# A helical minibinder against a bacterial carrier domain

The target is a carrier domain-containing protein from Pseudomonadota. The site considered here spans short helices and adjoining loops, where exposed hydrophobic side chains lie among acidic residues and accessible backbone groups.

Target sequence: METAARYSGSKELDIKKEVLAILDEVLSLGGRVSGFDDETPLLGAVPELDSMAVVGVINMLEERFGFIVEDDEIDGSAFATVGSLVEFVAAKLG

The starting design is a minibinder of 92 residues: SESRRERRERRRRKELRIAAKIALDEFDMIKARVEAAAASGSEEDRRAVEAVIRSSKRSNPELYRELKAIGGDYEALIRKVEERIRELRRLL

Backbone model:
Amino acid sequence: METAARYSGSKELDIKKEVLAILDEVLSLGGRVSGFDDETPLLGAVPELDSMAVVGVINMLEERFGFIVEDDEIDGSAFATVGSLVEFVAAKLG
Amino acid sequence: SESRRERRERRRRKELRIAAKIALDEFDMIKARVEAAAASGSEEDRRAVEAVIRSSKRSNPELYRELKAIGGDYEALIRKVEERIRELRRLL
Repeated sequence: METAARYSGSKELDIKKEVLAILDEVLSLGGRVSGFDDETPLLGAVPELDSMAVVGVINMLEERFGFIVEDDEIDGSAFATVGSLVEFVAAKLG
Repeated sequence: SESRRERRERRRRKELRIAAKIALDEFDMIKARVEAAAASGSEEDRRAVEAVIRSSKRSNPELYRELKAIGGDYEALIRKVEERIRELRRLL
């Protein structure tokens, strides 16, 4: 039970942890994601996140979560904040 | 069945289309701010144009340099942004 309780966090919390790790890795933020929360703006606010970096983040999301993002499923609104990106990933995992 | 080259090419095209969609959202925002400033002439709208151009410095530094070089000529800014929008739409 202790092991199960330790790992039994919400599915959305686990997604957020992975999304933050992906952002940190792809954008080389050096651990700066420890200060991020759901309201943290991304596109237009994080200088490392340009349109090509968005592609890198999507590729890593596909690899880590095992889904495919088609170009008609996504636009800049998914990258507005950490929260919006987590919601996009949660919806793909449904 | 799709070959390895065909898979790489299809993925590259998808990647380019996603990047173009993200850039289009930024270009639309810049255009809207410049149009508002041209219409109002207000100091508030002038600052909003400067702010939105400056925000592109990080996300699209080539666009930032082009718009910065044009400066405060709002008609020229609109023309440049419209040119870039047309280019990106051809990729989609």

All structures and binding outcomes described here come from prediction rather than measurement.

At the start, the binder engages the target mainly through helix 1. Its I18 rests against target I58, D71 and I74, and its I22 against target L43, S51, V54 and D75, while K14, E15, K21 and D25 of the same helix supply hydrogen bonds. Each trial mutates the template, meaning the best design so far, and is judged against it.

## Helix 1 and the binder loop

Trial 1 combines E15I and K21Y, which make predicted binding much weaker. In the template, binder E15 lies against target V55 and hydrogen-bonds to N59, while binder K21 bonds to the backbone of target D71 and I74. Isoleucine has no polar side-chain group, and tyrosine is a poor substitute for a flexible amine. Either loss could matter, but the variant cannot be placed reliably on the target, so its contacts are unknown.

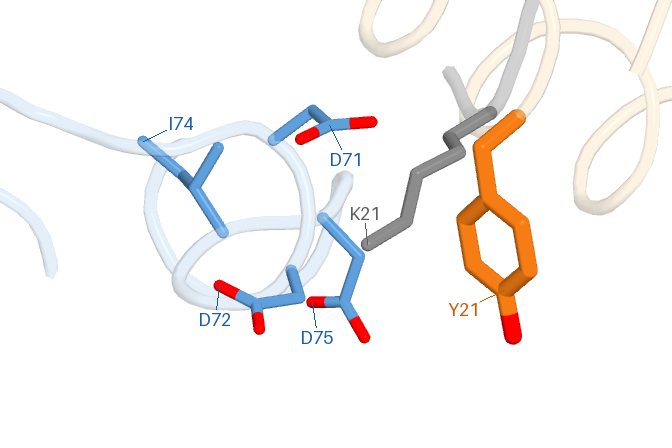
K21Y near target D71, D72, I74 and D75, with the variant laid onto the template's pose, the old side chain gray, the new one orange and target residues blue. The close-ups each come from a single predicted structure, whose polar contacts are dashed; the text counts only contacts that most of the models share.

After K14R and R17K in trial 2, the binder is predicted to bind more loosely. Binder K14 ordinarily forms a salt bridge with target E62 and a hydrogen bond to the V69 backbone, and binder R17 leans on target D71. No dependable arrangement emerges for the variant. Both positions stay positive, which suggests that side-chain reach or shape matters at one or both.

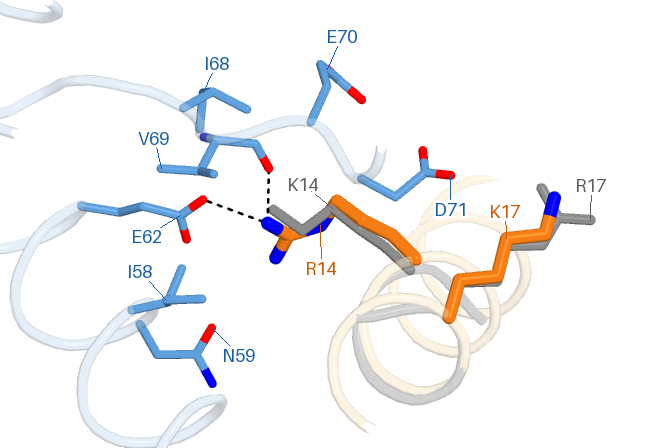
K14R and R17K beside target I58, N59, E62 and I68 through D71.

In trial 3, the computed effect of R17Y and A19R is to weaken binding greatly. Binder A19 sits close against target S51, where arginine may lack room, and tyrosine at binder position 17 removes a positive charge beside target D71. Both explanations are inferences, since the variant's placement is uncertain.

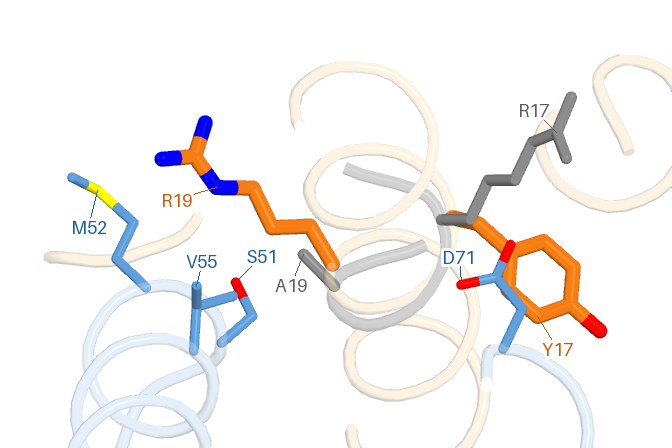
A19R and R17Y with target S51, M52, V55 and D71.

Applied in trial 4, E15D and I22M are predicted to be neutral for binding. The shorter binder D15 still touches target V55 but gives up the hydrogen bond to N59, which binder R11 now supplies. Binder M22 keeps target S51, V54 and D75, exchanging L43 for I74 and G76, while binder I18 trades target I74 for V55. The gains seem to offset the losses, and neither mutation is kept.

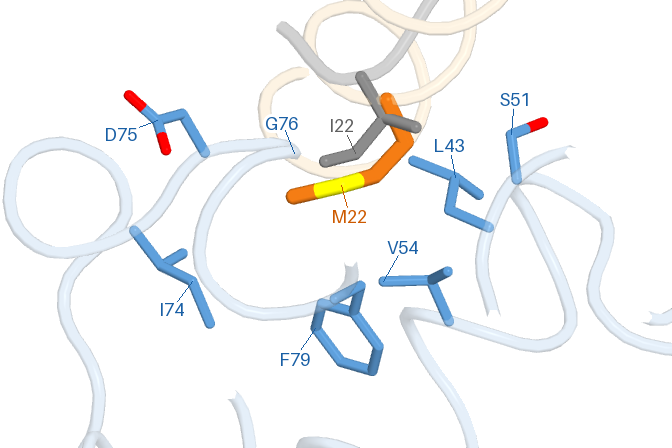
I22M among target L43, S51, V54, I74, D75, G76 and F79.

With K14Y and S59G in trial 5, binding is expected to be maintained. Binder Y14 loses the salt bridge to target E62, but retains the V69 backbone bond and lies along V69, E70 and D71. This broader contact may compensate for the lost charge pair. In the binder loop, G59 only grazes target D50, on which serine rests. Binder R11 again bonds to target N59, and binder I18 again shifts from target I74 to V55. The template is unchanged.

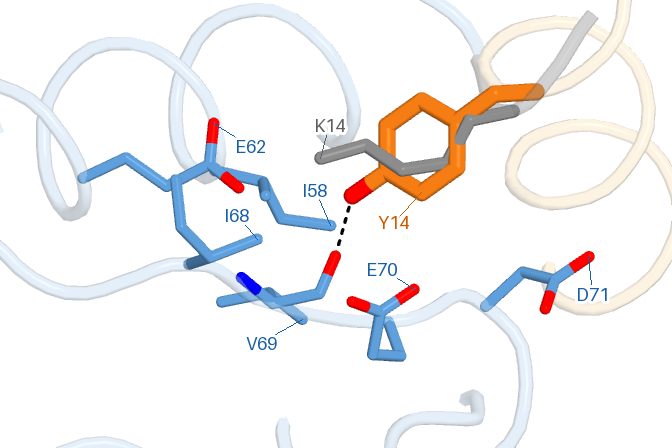
K14Y alongside target I58, E62 and I68 through D71.

Trial 6 pairs A19G with R58K, making predicted binding weaker. Glycine removes the methyl group that meets target S51 and generally destabilizes a helix. Binder R58 has only marginal contact with target P47 and D50, which makes the glycine a plausible cause. The mutations are not separated, however, and the modelled complex is too uncertain to decide between them.

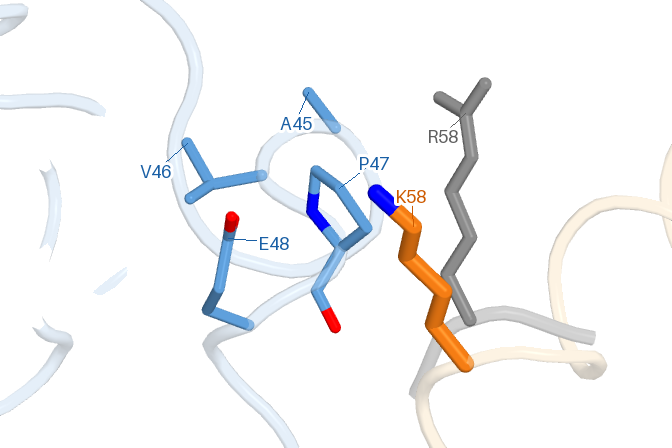
R58K, with the variant superimposed on the template's pose, near target A45, V46, P47 and E48.

After I18L alone in trial 7, the binder is expected to bind far more loosely. Binder I18 fits among target I58, D71 and I74, whereas the leucine variant finds no well-defined position on the target. Leucine matches isoleucine in size and is similarly hydrophobic, but branches one carbon farther from the backbone. This patch therefore appears to recognize a particular shape.

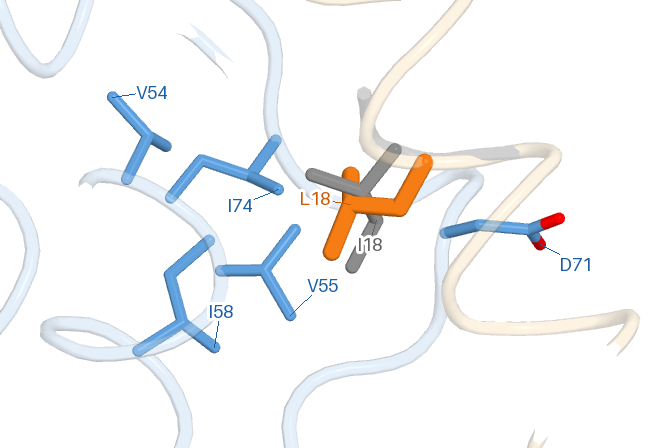
I18L with target V54, V55, I58, D71 and I74.

In trial 8, what I22L and R58I do to modelled binding is weaken it. The first alters the branching of the binder side chain that meets target L43, S51, V54 and D75. The second removes a positive charge near target D50. Without a trustworthy structure of the complex, neither can be singled out. The starting design remains the template.

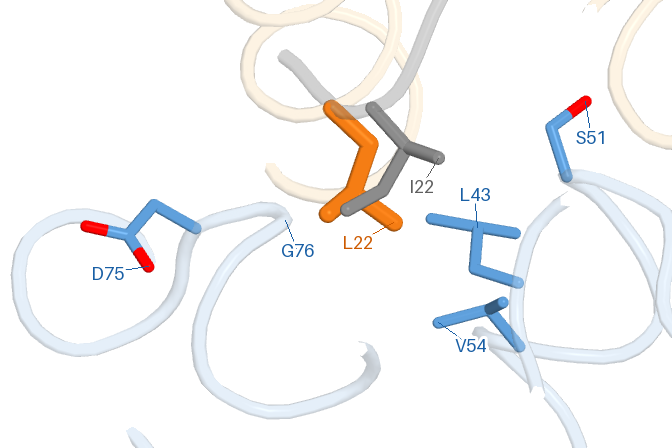
I22L facing target L43, S51, V54, D75 and G76.

## The target's L43–D50 loop and the surface around D71

Applied in trial 9, E26Q and A51V are predicted to be highly beneficial for binding. Neither original residue has a lasting contact with the target. Binder Q26 now lies against target L43 and hydrogen-bonds to the L49 backbone, while V51, on binder helix 2, meets target A45 and P47. Other binder residues join in: M29 touches target G44, R33 bonds to the G44 backbone, and I18 adds target V55.

Glutamine can donate a hydrogen bond where glutamate cannot, and it brings no negative charge to this acidic surface. Valine offers more nonpolar area than alanine. Both plausibly help the binder grip the target loop, although their shares are unknown. This variant becomes the template.

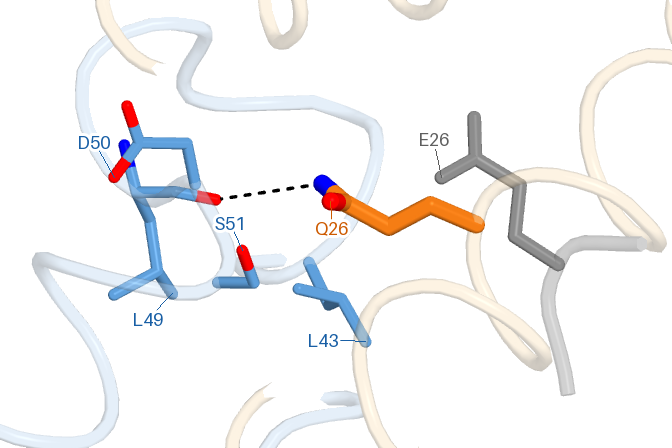
E26Q next to target L43, L49, D50 and S51.

With R17H in trial 10, predicted binding is maintained. In the new template, binder R17 forms a salt bridge with target D71. Histidine stays against that aspartate and hydrogen-bonds to it, and binder K14 also comes into contact with it. The salt bridge thus seems replaceable by another polar interaction. The template retains R17.

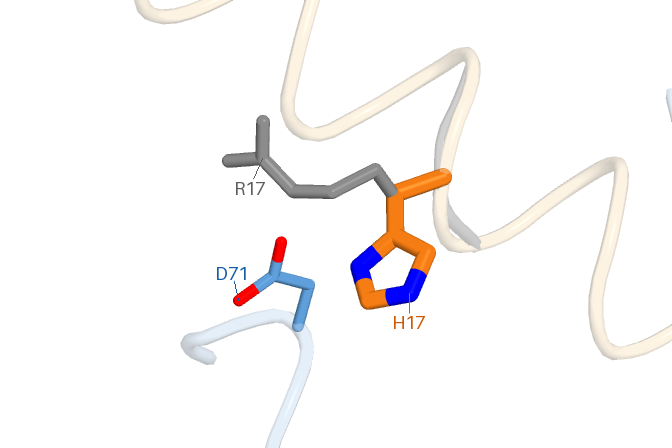
R17H beside target D71.

Trial 11 introduces K21A and V52M, which make computed binding much weaker. Binder A21 cannot reach the target, forfeiting lysine's bonds to the backbone of target D71 and I74 and its contact with D75. Binder M52 touches target G44 as valine does, but binder M29 and R33 no longer rest against G44, and binder V51 loses target P47. The missing lysine, crowding of the loop by methionine, or both could account for the result.

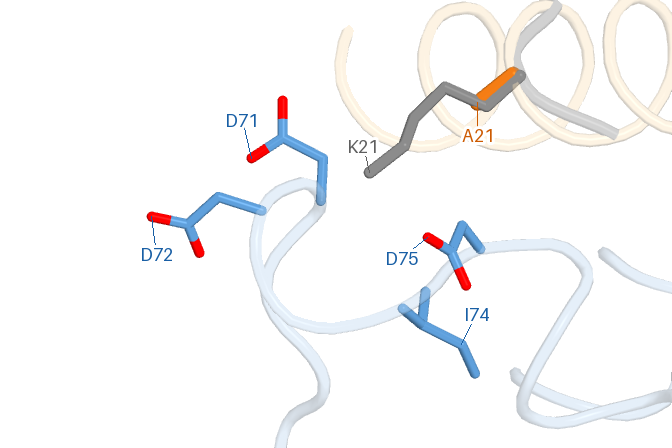
K21A opposite target D71, D72, I74 and D75.

## Helix 2 and the margins of the interface

After R54E and S59A in trial 12, the binder is predicted to bind more tightly. Binder position 54 still touches target P47, and position 59 still meets target D50 and M52, so the contacts do not explain the gain. Alanine may suit the neighbouring methionine better than serine does, but it is not tested alone. Both mutations pass into the template.

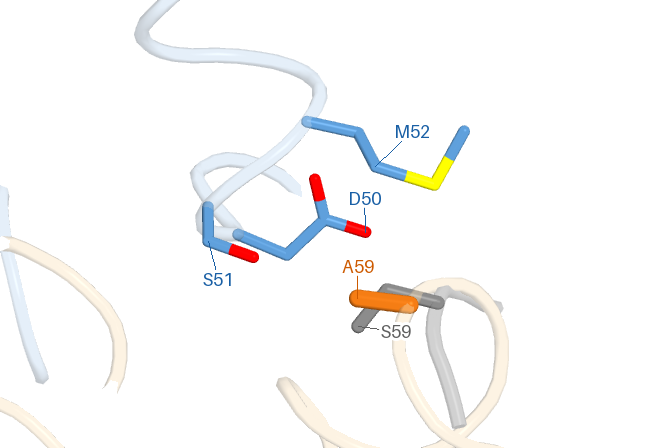
S59A with target D50, S51 and M52.

In trial 13, the expected effect of R11Q and E15D is to leave binding about as it is. Binder Q11 keeps the hydrogen bond to target N59 but loses arginine's salt bridge with E62. Binder D15 keeps target V55 and loses its own bond to N59, as in trial 4. These polar links may add little because water competes for them. The mutations are not retained.

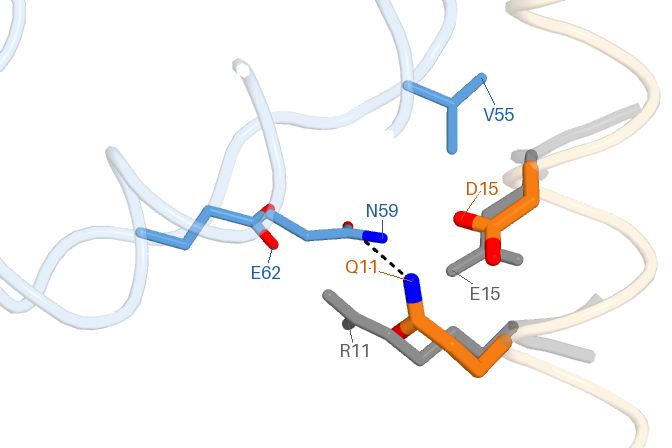
E15D and R11Q near target V55, N59 and E62.

Applied alone in trial 14, V49A is predicted to benefit binding. Neither valine nor alanine at this position of binder helix 2 makes a persistent contact with the target, so the effect is presumably indirect. Alanine favors helices more than valine does, and its smaller size might let the binder's helices settle differently. The template now carries A49.

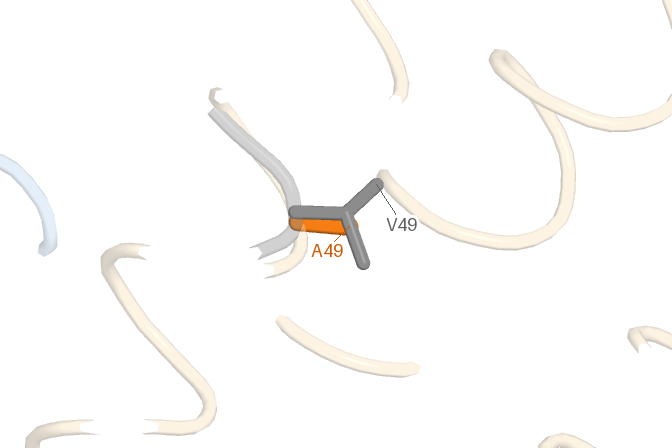
V49A in the binder, with no target residue near enough to be drawn.

## Around target G44, V55 and M52

With Q26H and E35R in trial 15, modelled binding is reduced. Binder H26 loses both the contact with target L43 and the bond to the L49 backbone, while position 35 stays clear of the target before and after. Binder S55 loses a bond to the target P47 backbone, and binder I18 and R33 lose their packing against target V55 and G44, respectively.

Binder M29 gains target G44, and binder D25 meets target G76 but also approaches the like charge of D75. The lost glutamine contacts are the most direct explanation, although an indirect effect of E35R is possible. The template stands.

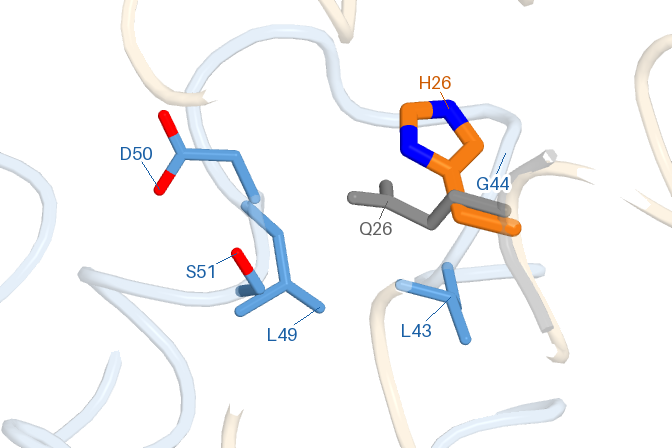
Q26H with target L43, G44, L49, D50 and S51.

Trial 16 combines E15N and V52K, making predicted binding much weaker. Binder N15 retains target V55 without the bond to N59, a pattern already tolerated with aspartate. Suspicion therefore falls more on binder K52, which loses valine's contact with target G44. Binder R33 also lets go of G44, binder Q26 loses its bond to target L49, and binder D25 nears target D75. A long, charged side chain here may unseat the target loop, and the pair is discarded.

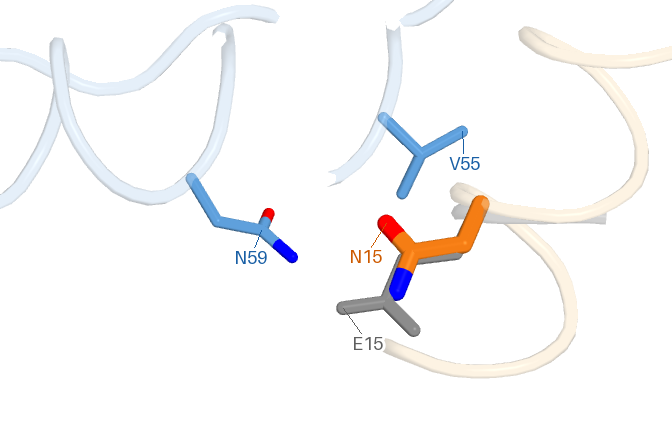
E15N beside target V55 and N59.

After A59V in trial 17, the binder is expected to bind as before. Valine in the binder loop touches target D50 and M52 just as alanine does, so the extra bulk appears to fit without finding a new partner. The template keeps A59.

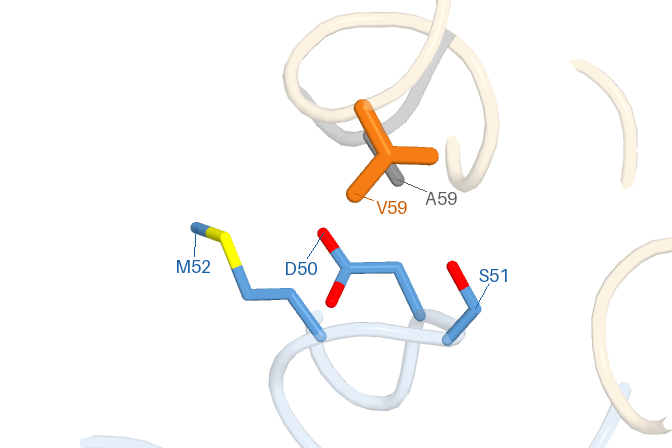
A59V alongside target D50, S51 and M52.

## The whole interface

The best design overall is the template from trial 14, carrying E26Q, V49A, A51V, R54E and S59A. Its interface is modelled with confidence, and it is predicted to bind far better than the starting design.

Final sequence: SESRRERRERRRRKELRIAAKIALDQFDMIKARVEAAAASGSEEDRRAAEVVIESSKRANPELYRELKAIGGDYEALIRKVEERIRELRRLL

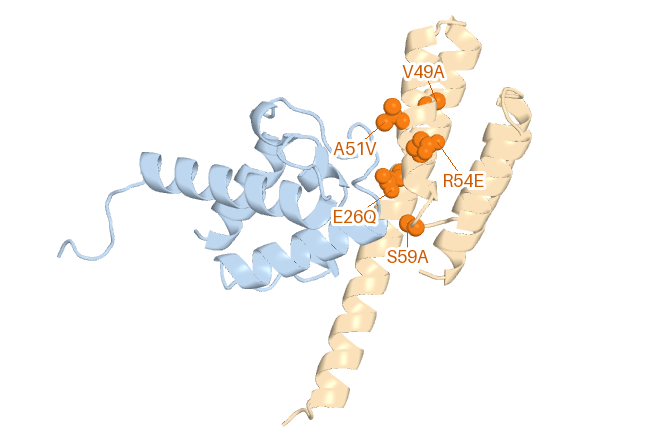
The whole final complex, with the target pale blue, the binder pale orange and the side chains that differ from the start shown as orange spheres.

The predictions favor a closely fitted hydrophobic centre flanked by hydrogen bonds to the target backbone. Isoleucine at binder position 18 is the clearest preference, while position 22 takes isoleucine or, in the one pairing tried, methionine. On one flank, binder K21 and K14 reach the backbone between target V69 and I74. On the other, binder Q26, R33 and S55 bond to the backbone of the L43–D50 loop, with compact valines at binder positions 51 and 52 resting against it. Alanine is favored at binder position 49, as is the pairing of E54 with A59, beside which binder R58 forms a salt bridge with target D50. Binder positions 11, 14, 15, 17 and 59 allow some variation.

The predictions argue against leucine at binder position 18. On the less direct evidence of paired mutations, they also disfavor replacing K21 or Q26, putting glycine or arginine at position 19, swapping the basic residues at 14 and 17, combining I22L with R58I, and placing a long side chain at 52. Despite the target's acidity, they favor side chains that fit its surface and reach its backbone over simply adding positive charge.